Interviewer: The starting design is an antibody Fv against a phage tail collar domain-containing protein from Pseudomonadaceae.

Target: MSKVLEMWEHMPGVEVVYAVSATPPAGWLLCDGSPLTAGTADNLRDLLIANGNPFGVSGADPLLPDRSGESLPYIIKA

Starting design: VH: QVQLVQSGAEVKKPGASVKVSCKAFGYILTFFFIHWVRQAPGQGLEWVGWINPDSGETNYAQKFQGRVTMTRDTSISTAYMELSRLRSDDTAVYYCARSGWTRHRLKIWGQGTMVTVSS VL: DIQMTQSPSSVSASVGDRVTIACRASESIDTDLNWYQQRPGKAPQLLIYMAAFLASGVPSRFSGSGSGTDFTLTINSLQPEDFATYYCQQEYSLPLTFGGGTKLEIK

In silico complex, binder last:
């Protein structure tokens, strides 16, 4: 893993346009408005909760941003 | 602007086939799923299926298995739905609609294509 | 297949009224329910997703609630543009299924 990719591991919550495909790279999630259940993306989940769930909640689970209406895929670092 | 533009109305006889096109504007077709949803006159919405335009993978409602084929041509940003062995109860407006890859909320809709099947 | 049942099939109301539309799933769909508005002669438009969240540009007089099998769409203070047909749709499992629709008519 390159030094640049290792830097991203410390930046959960960074959202970028991903112009290559709708399949996110490892460590990233598609911004599709899904709820983040506990388990696999807990750094991002905890960050969203700590910042007041800016994209909403489903029960106890914060939502990802929903960018599915855009012209390109969006991904968020988990 | 992201939009879907469908081919024009079709009149068919029972037993024929129809192929409806759905051209994508303002985005790259392979980044999103295309669904097909129909609506018979005065009736509700009925899901026909989806295609992943990147892989060509499809999923059809069981009612249409064996009669529907969904394809795409990425070089012209167009998805297609073909329905064969038409019967009168296939008369409907056929919509294409776009979703993301992982959620099936349909944010972008085509204008609809009326398909009339009559003797 | 998950069956979606809407009630009522139609409702007559006046501008300014509050209207509630119900949608029931034949089995639990958690919160994987979307609402669409369809004006006469137009394609449907996404109104609400995940049972309760407004799609972009949807006025705050619309709200949704529910989880499991029982869901509601509420329109506060009806406006003339709200007279349309409303459909629920589950995205919990394939095949995707819609409710039968609720036609909201001006009284």

How does it sit?

Designer: Every pose and outcome here is computed by structure prediction; none is measured. H: and L: mark the binder's heavy and light chains, each numbered sequentially, and unprefixed residues are the target's.

The site is mostly loops. In CDR-H1, H:Phe31 lies against Ala19, Val20, Ser21, Leu72 and Pro73. CDR-H3 supplies polar contacts: H:Arg98 hydrogen-bonds to the backbone of Ser68 and Glu70, while H:Arg105 and H:Lys107 form salt bridges with Asp66. The light chain reaches Pro35 and the region from Gly56 to Leu63.

Interviewer: What does H:I28P/H:F32H/L:Y49P do?

Designer: It gives a poorer predicted binder, so the start remains the baseline. There, H:Phe32 rests on Ser68 and Ser71, while H:Ile28 grazes Ser71 and framework residue L:Tyr49 grazes Asp66. The variant has no reliable pose. Two prolines could distort the backbone, but no mutation can be singled out.

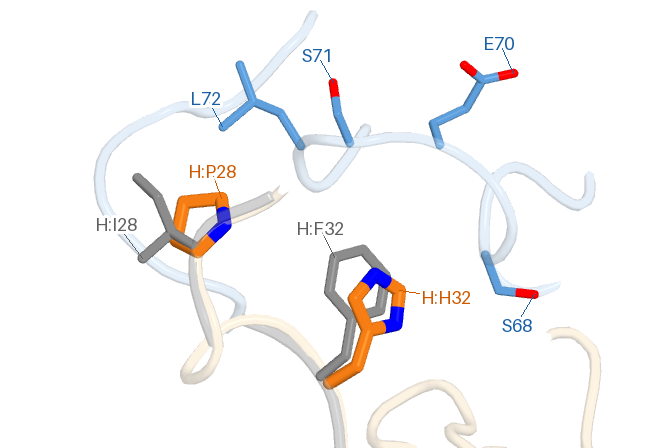
H:F32H and H:I28P are laid onto the baseline's pose near Ser68 and Ser71, with old side chains gray, new ones orange and target residues blue. These views use one predicted model apiece and draw its polar contacts as dashes; the text follows the consensus of the predictions, so the two can differ.

Interviewer: And H:F32N/H:W101H/L:T31Y?

Designer: That variant is predicted to bind more weakly and is dropped. It shrinks H:Phe32 and H:Trp101, which touches Ala22, and replaces L:Thr31, the CDR-L1 hydrogen-bond partner of Ser58. Losing those contacts may matter, though the new arrangement is uncertain.

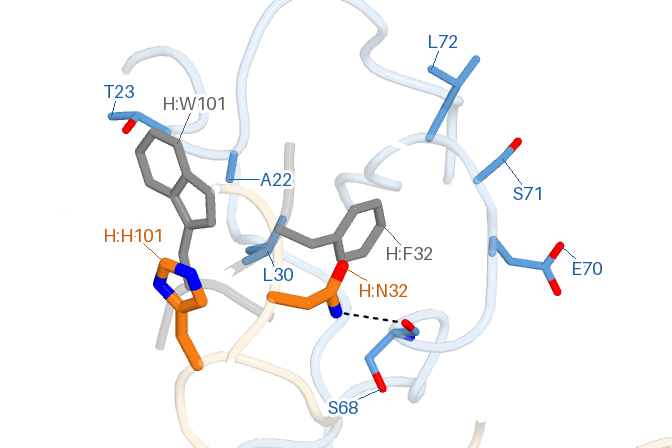
H:F32N and H:W101H appear with Ala22, Leu30, Ser68 and Ser71.

Interviewer: How about H:W101P/H:T102Y/L:F53I?

Designer: This is a better predicted binder and becomes the baseline. In CDR-H3, H:Pro101 keeps Ala22 and adds Leu30, a strand residue. H:Tyr102 also meets Leu30, giving up threonine's hydrogen bond to Asp32. In CDR-L2, L:Ile53 retains Leu63 but leaves Gly56 and Val57; elsewhere, H:Phe32 loses Ser71. Covering hydrophobic Leu30 may outweigh these losses, although the mutations' effects cannot be separated.

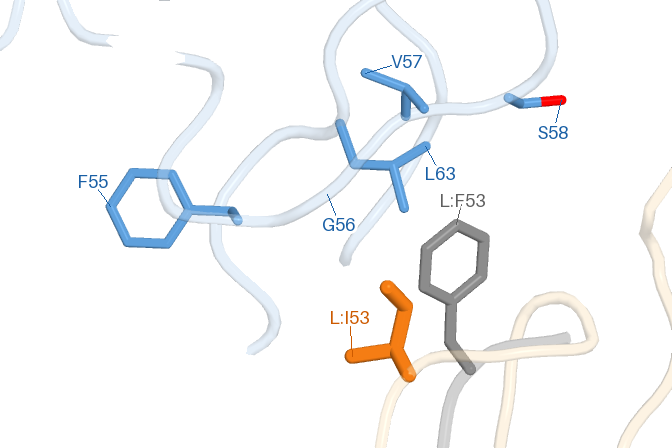
L:F53I is shown beside Gly56, Val57 and Leu63.

Interviewer: What happens with H:R105T alone?

Designer: Predicted binding weakens, so arginine stays. H:Arg105 both hydrogen-bonds to the Asp32 backbone and pairs with Asp66. Short, neutral threonine probably cannot link the two, and the variant cannot be placed with confidence.

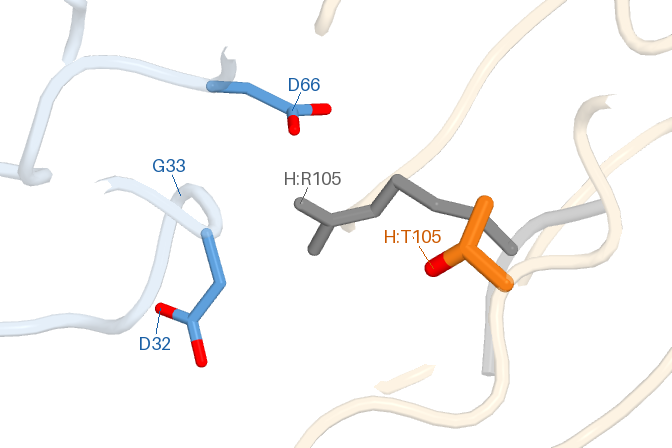
H:R105T is drawn with Asp32, Gly33 and Asp66.

Interviewer: And H:F31L/H:K107Q/L:M50S?

Designer: It is a far poorer predicted binder, and is set aside. The step removes the broadly packed H:Phe31 ring, the H:Lys107 charge facing Asp66, and the L:Met50 side chain that covers Pro35 and Leu63 from CDR-L2. Any could matter, and no dependable pose shows what replaces them.

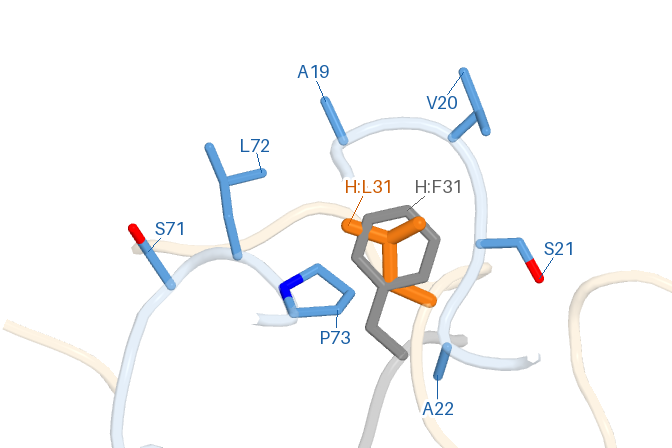
H:F31L appears among Ala19, Val20, Ser21, Leu72 and Pro73.

Interviewer: How does H:R98G/H:G100Q fare?

Designer: It is predicted to bind much more weakly, leaving the baseline unchanged. Glycine has no side chain to reproduce H:Arg98's bonds to Ser68 and Glu70. Glutamine might also crowd the spot where H:Gly100 skims Ser68, but the pose is unresolved.

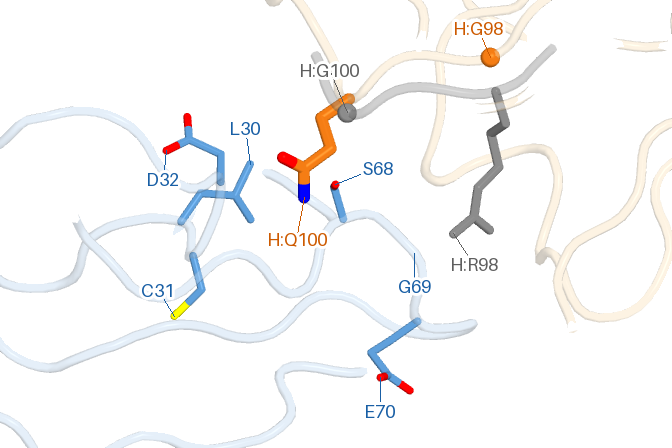
H:R98G and H:G100Q are shown with Asp32, Ser68, Gly69 and Glu70.

Interviewer: What about H:F32Y/H:Y102T?

Designer: The pair is predicted to bind more tightly, and both are carried forward. H:Tyr32 still rests on Ser68 and now hydrogen-bonds to the backbone of Glu70 and Leu72. A hydroxyl plausibly suits this loop's available backbone groups. H:Thr102 trades Leu30 packing for its original bond to Asp32, so either mutation could contribute.

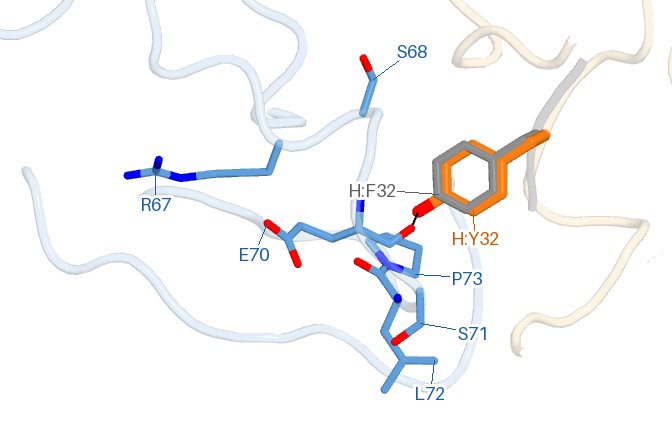
H:F32Y is drawn beside Ser68, Glu70 and Leu72.

Interviewer: And H:F31M/H:K107I?

Designer: That makes a much poorer predicted binder, so neither is kept. H:Met31 holds Ser21 and Pro73 but loses Ala19, Val20 and Leu72. H:Ile107 touches Ser68 and Gly69, whereas lysine touched Gly69 and gave Asp66 both a salt bridge and a backbone hydrogen bond. Thinner packing and lost charge pairing are both plausible causes.

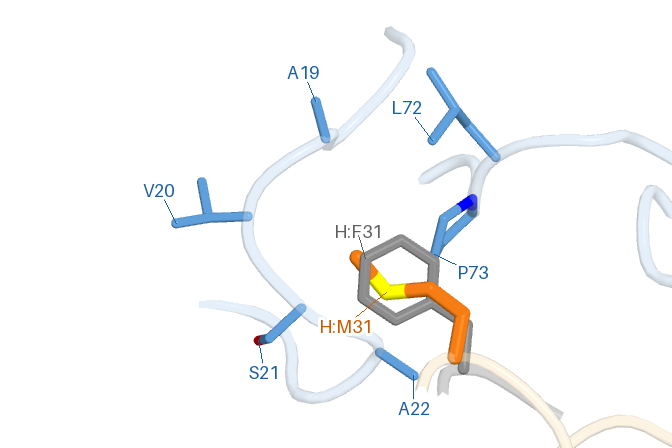
H:F31M appears with Ala19, Val20, Ser21, Leu72 and Pro73.

Interviewer: What comes of H:R98L/H:K107D/L:M50Q?

Designer: Binding is predicted to be far weaker, and the baseline stands. Leucine cannot make H:Arg98's backbone bonds, which now include Gly69. Aspartate at H:107 may repel Asp66, and glutamine at L:50 offers Pro35 and Leu63 a more polar partner. Without a trustworthy pose, these remain inferences.

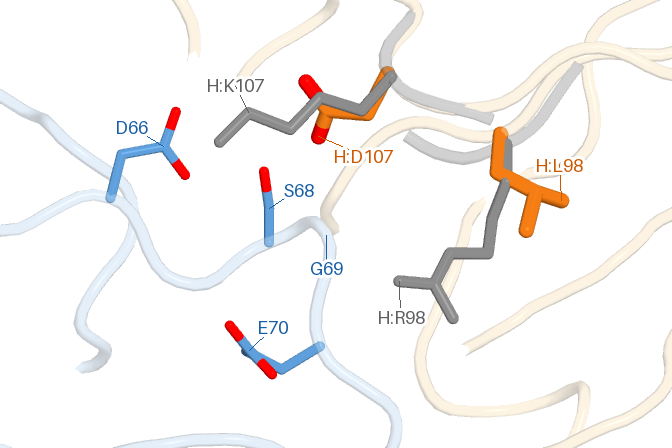
H:R98L and H:K107D are overlaid on the baseline's pose near Asp66, Ser68, Gly69 and Glu70.

Interviewer: What does H:Y27R do?

Designer: It yields a far poorer predicted binder and is discarded. H:Tyr27, in CDR-H1, leans on Ser71; with arginine, no clear placement emerges. A long, charged side chain may fit badly beside that small, neutral residue.

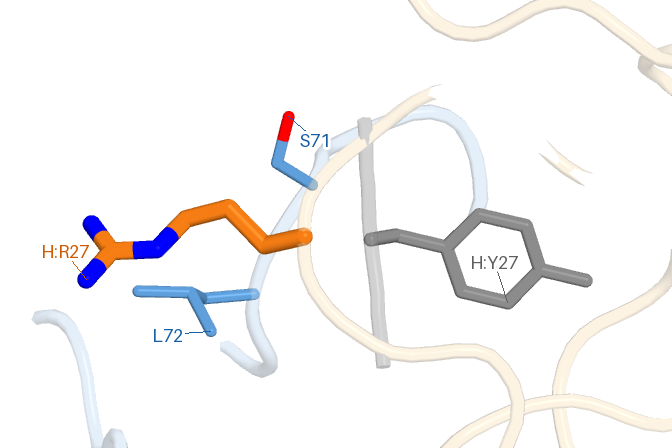
H:Y27R is shown with Ser71 and Leu72.

Interviewer: And H:F31I/H:Y32K/H:I108L?

Designer: This step is predicted to bind much more weakly and is not retained. It removes two rings: H:Phe31, with its broad packing, and H:Tyr32, with its backbone bonds. H:Ile108 in CDR-H3 only brushes Gly69, so the rings seem likelier causes, though the variant's pose is uncertain.

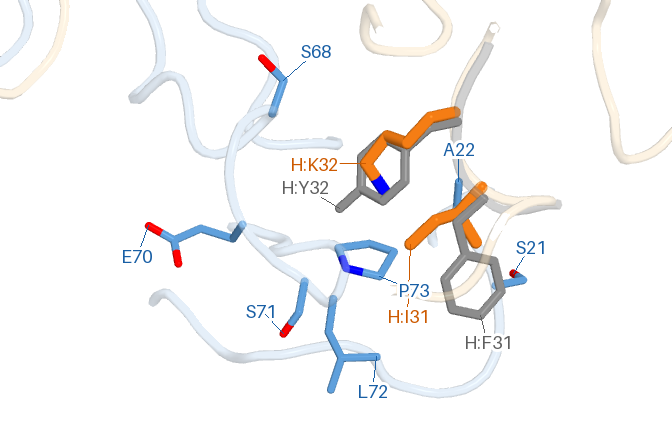
H:F31I and H:Y32K are laid onto the baseline's pose near Ser21, Glu70, Leu72 and Pro73.

Interviewer: How about H:Y27T?

Designer: Threonine gives a better predicted binder, the new baseline. It keeps the packing against Ser71 and adds a hydrogen bond to that residue's backbone. H:Ile28 and H:Tyr32 gain packing against Leu72, while H:Tyr32 leaves Ser68 and H:Arg98 loses its Gly69 bond. A compact polar residue may let the loops nestle together better than tyrosine or arginine allows.

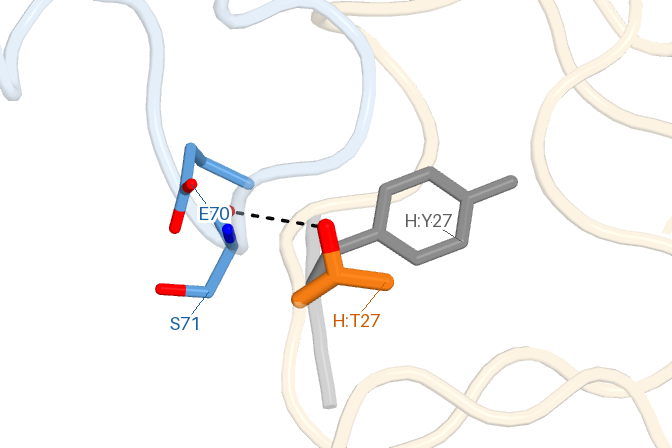
H:Y27T is drawn with Glu70 and Ser71.

Interviewer: And H:Y32Q?

Designer: Predicted binding is far weaker, so tyrosine remains. H:Tyr32 lies against Ser71 and Leu72 while bonding to the Glu70 and Leu72 backbone. Glutamine can hydrogen-bond too, yet gives no convincing pose, suggesting that the ring's shape and rigidity matter.

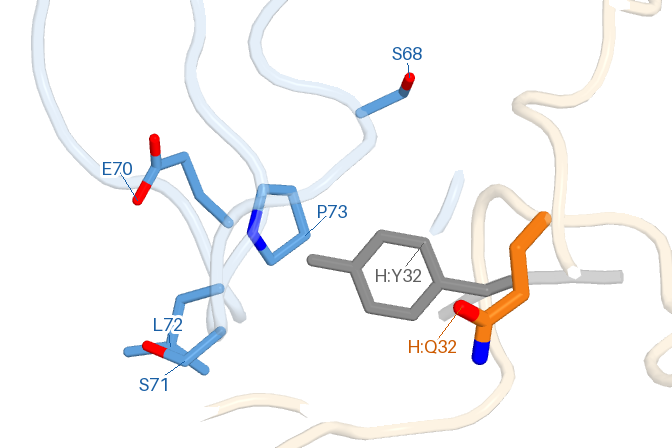
H:Y32Q appears beside Glu70, Ser71 and Leu72.

Interviewer: What about H:R98S/H:R103K?

Designer: The result is a much poorer predicted binder, and both arginines stay. Serine is probably too short for H:Arg98's backbone partners. Lysine preserves the charge of H:Arg103, which rests against Asp32 from CDR-H3, so it looks the milder change. Neither is isolated, however, and the new contacts are unknown.

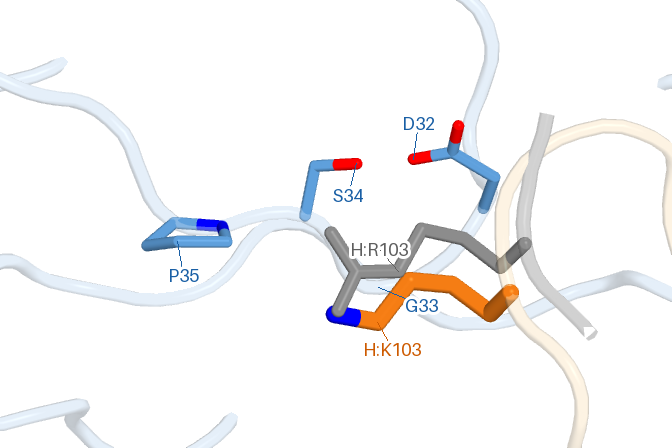
H:R103K is shown with Asp32, Gly33, Ser34 and Pro35.

Interviewer: How does H:K107G/L:E91D fare?

Designer: It is predicted to bind far more weakly and is dropped. Glycine removes the side chain that engages Asp66 and Gly69, and the variant has no settled pose. L:Glu91 in CDR-L3 lacks a consistent target contact, which points toward the lysine, though an indirect effect is possible.

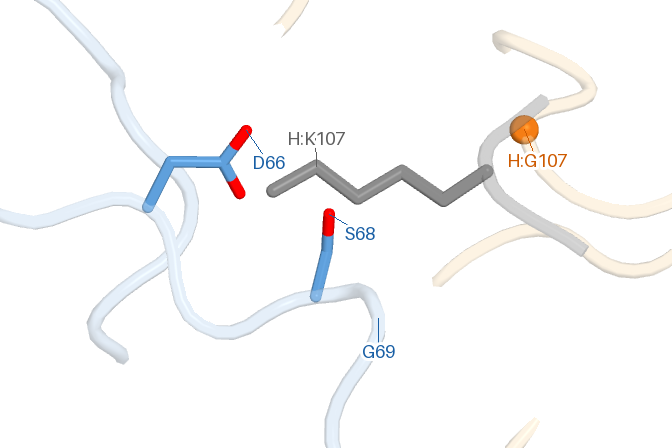
H:K107G is drawn with Asp66, Ser68 and Gly69.

Interviewer: And L:Y49K?

Designer: It is a poorer predicted binder, so the baseline holds. L:Tyr49 now sits against Asp66. Lysine keeps that contact and adds a salt bridge, but H:Lys107 loses its bond to the Asp66 backbone. Another positive charge may compete with those already there.

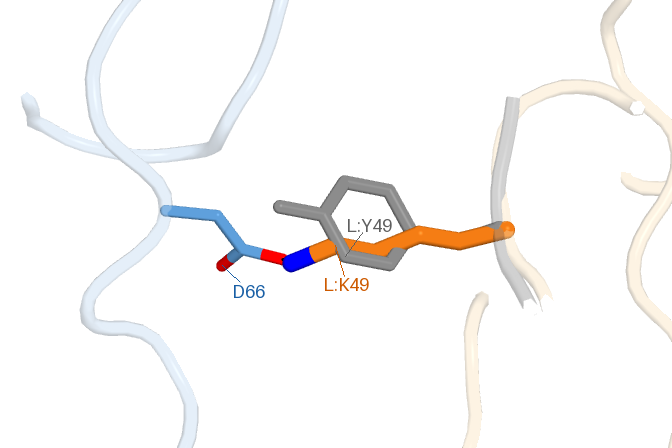
L:Y49K appears beside Asp66.

Interviewer: What does H:F31W do?

Designer: The variant is predicted to bind more weakly, and phenylalanine stays. Tryptophan hydrogen-bonds to the Ala19 backbone, reaches Ala22 and keeps Val20, Ser21 and Pro73, but loses Leu72. The larger ring may fit less well between the two loops.

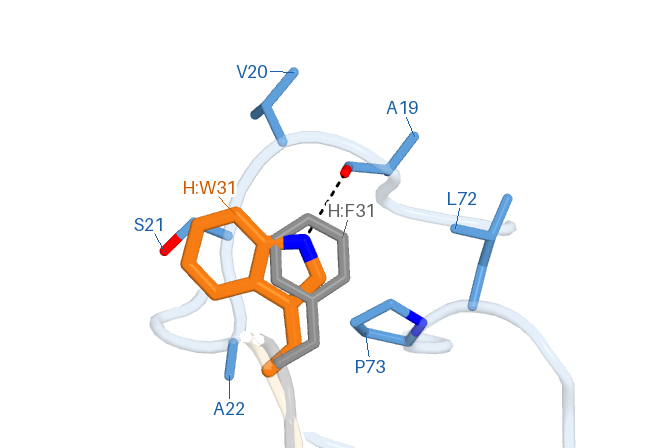
H:F31W is shown among Ala19, Val20, Ser21, Ala22, Leu72 and Pro73.

Interviewer: Which design comes out best overall?

Designer: The one carrying H:Y27T/H:F32Y/H:W101P/L:F53I, with H:Thr102 restored. It is a far better predicted binder than the start, with a confidently modelled interface.

Final design: VH: QVQLVQSGAEVKKPGASVKVSCKAFGTILTFYFIHWVRQAPGQGLEWVGWINPDSGETNYAQKFQGRVTMTRDTSISTAYMELSRLRSDDTAVYYCARSGPTRHRLKIWGQGTMVTVSS VL: DIQMTQSPSSVSASVGDRVTIACRASESIDTDLNWYQQRPGKAPQLLIYMAAILASGVPSRFSGSGSGTDFTLTINSLQPEDFATYYCQQEYSLPLTFGGGTKLEIK

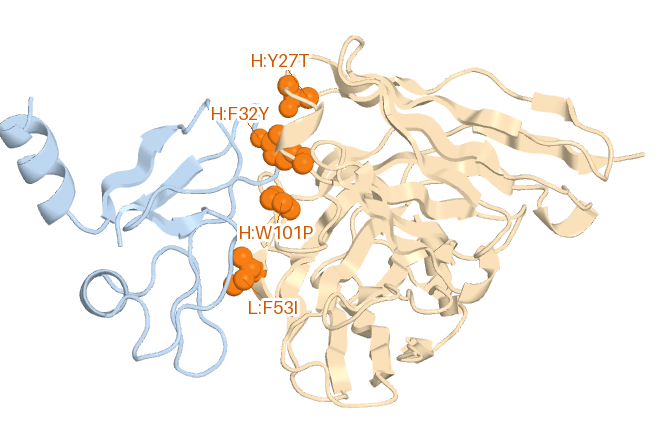
The whole final complex shows the target in pale blue, the binder in pale orange, and side chains that differ from the start as orange spheres.

Interviewer: So what does this target want from a binder?

Designer: The predictions favor hydrogen bonds to the loop backbone between Ser68 and Leu72, supplied by a small threonine at H:27, tyrosine at H:32 and arginine at H:98. They favor phenylalanine at H:31, spanning the Ala19 and Leu72 loops, and long, positive side chains at H:105 and H:107 for Asp66. Support for H:98 and H:107 comes only from combined mutations, as does that for H:Pro101 on Leu30, H:Thr102 at Asp32, and nonpolar L:Met50 and L:Ile53 on Leu63.

They disfavor arginine at H:27, removing the rings at H:31 or H:32, and stripping CDR-H3 of its positive charges. They also disfavor tryptophan at H:31 and lysine at L:49, where a new polar bond comes at the expense of an existing contact.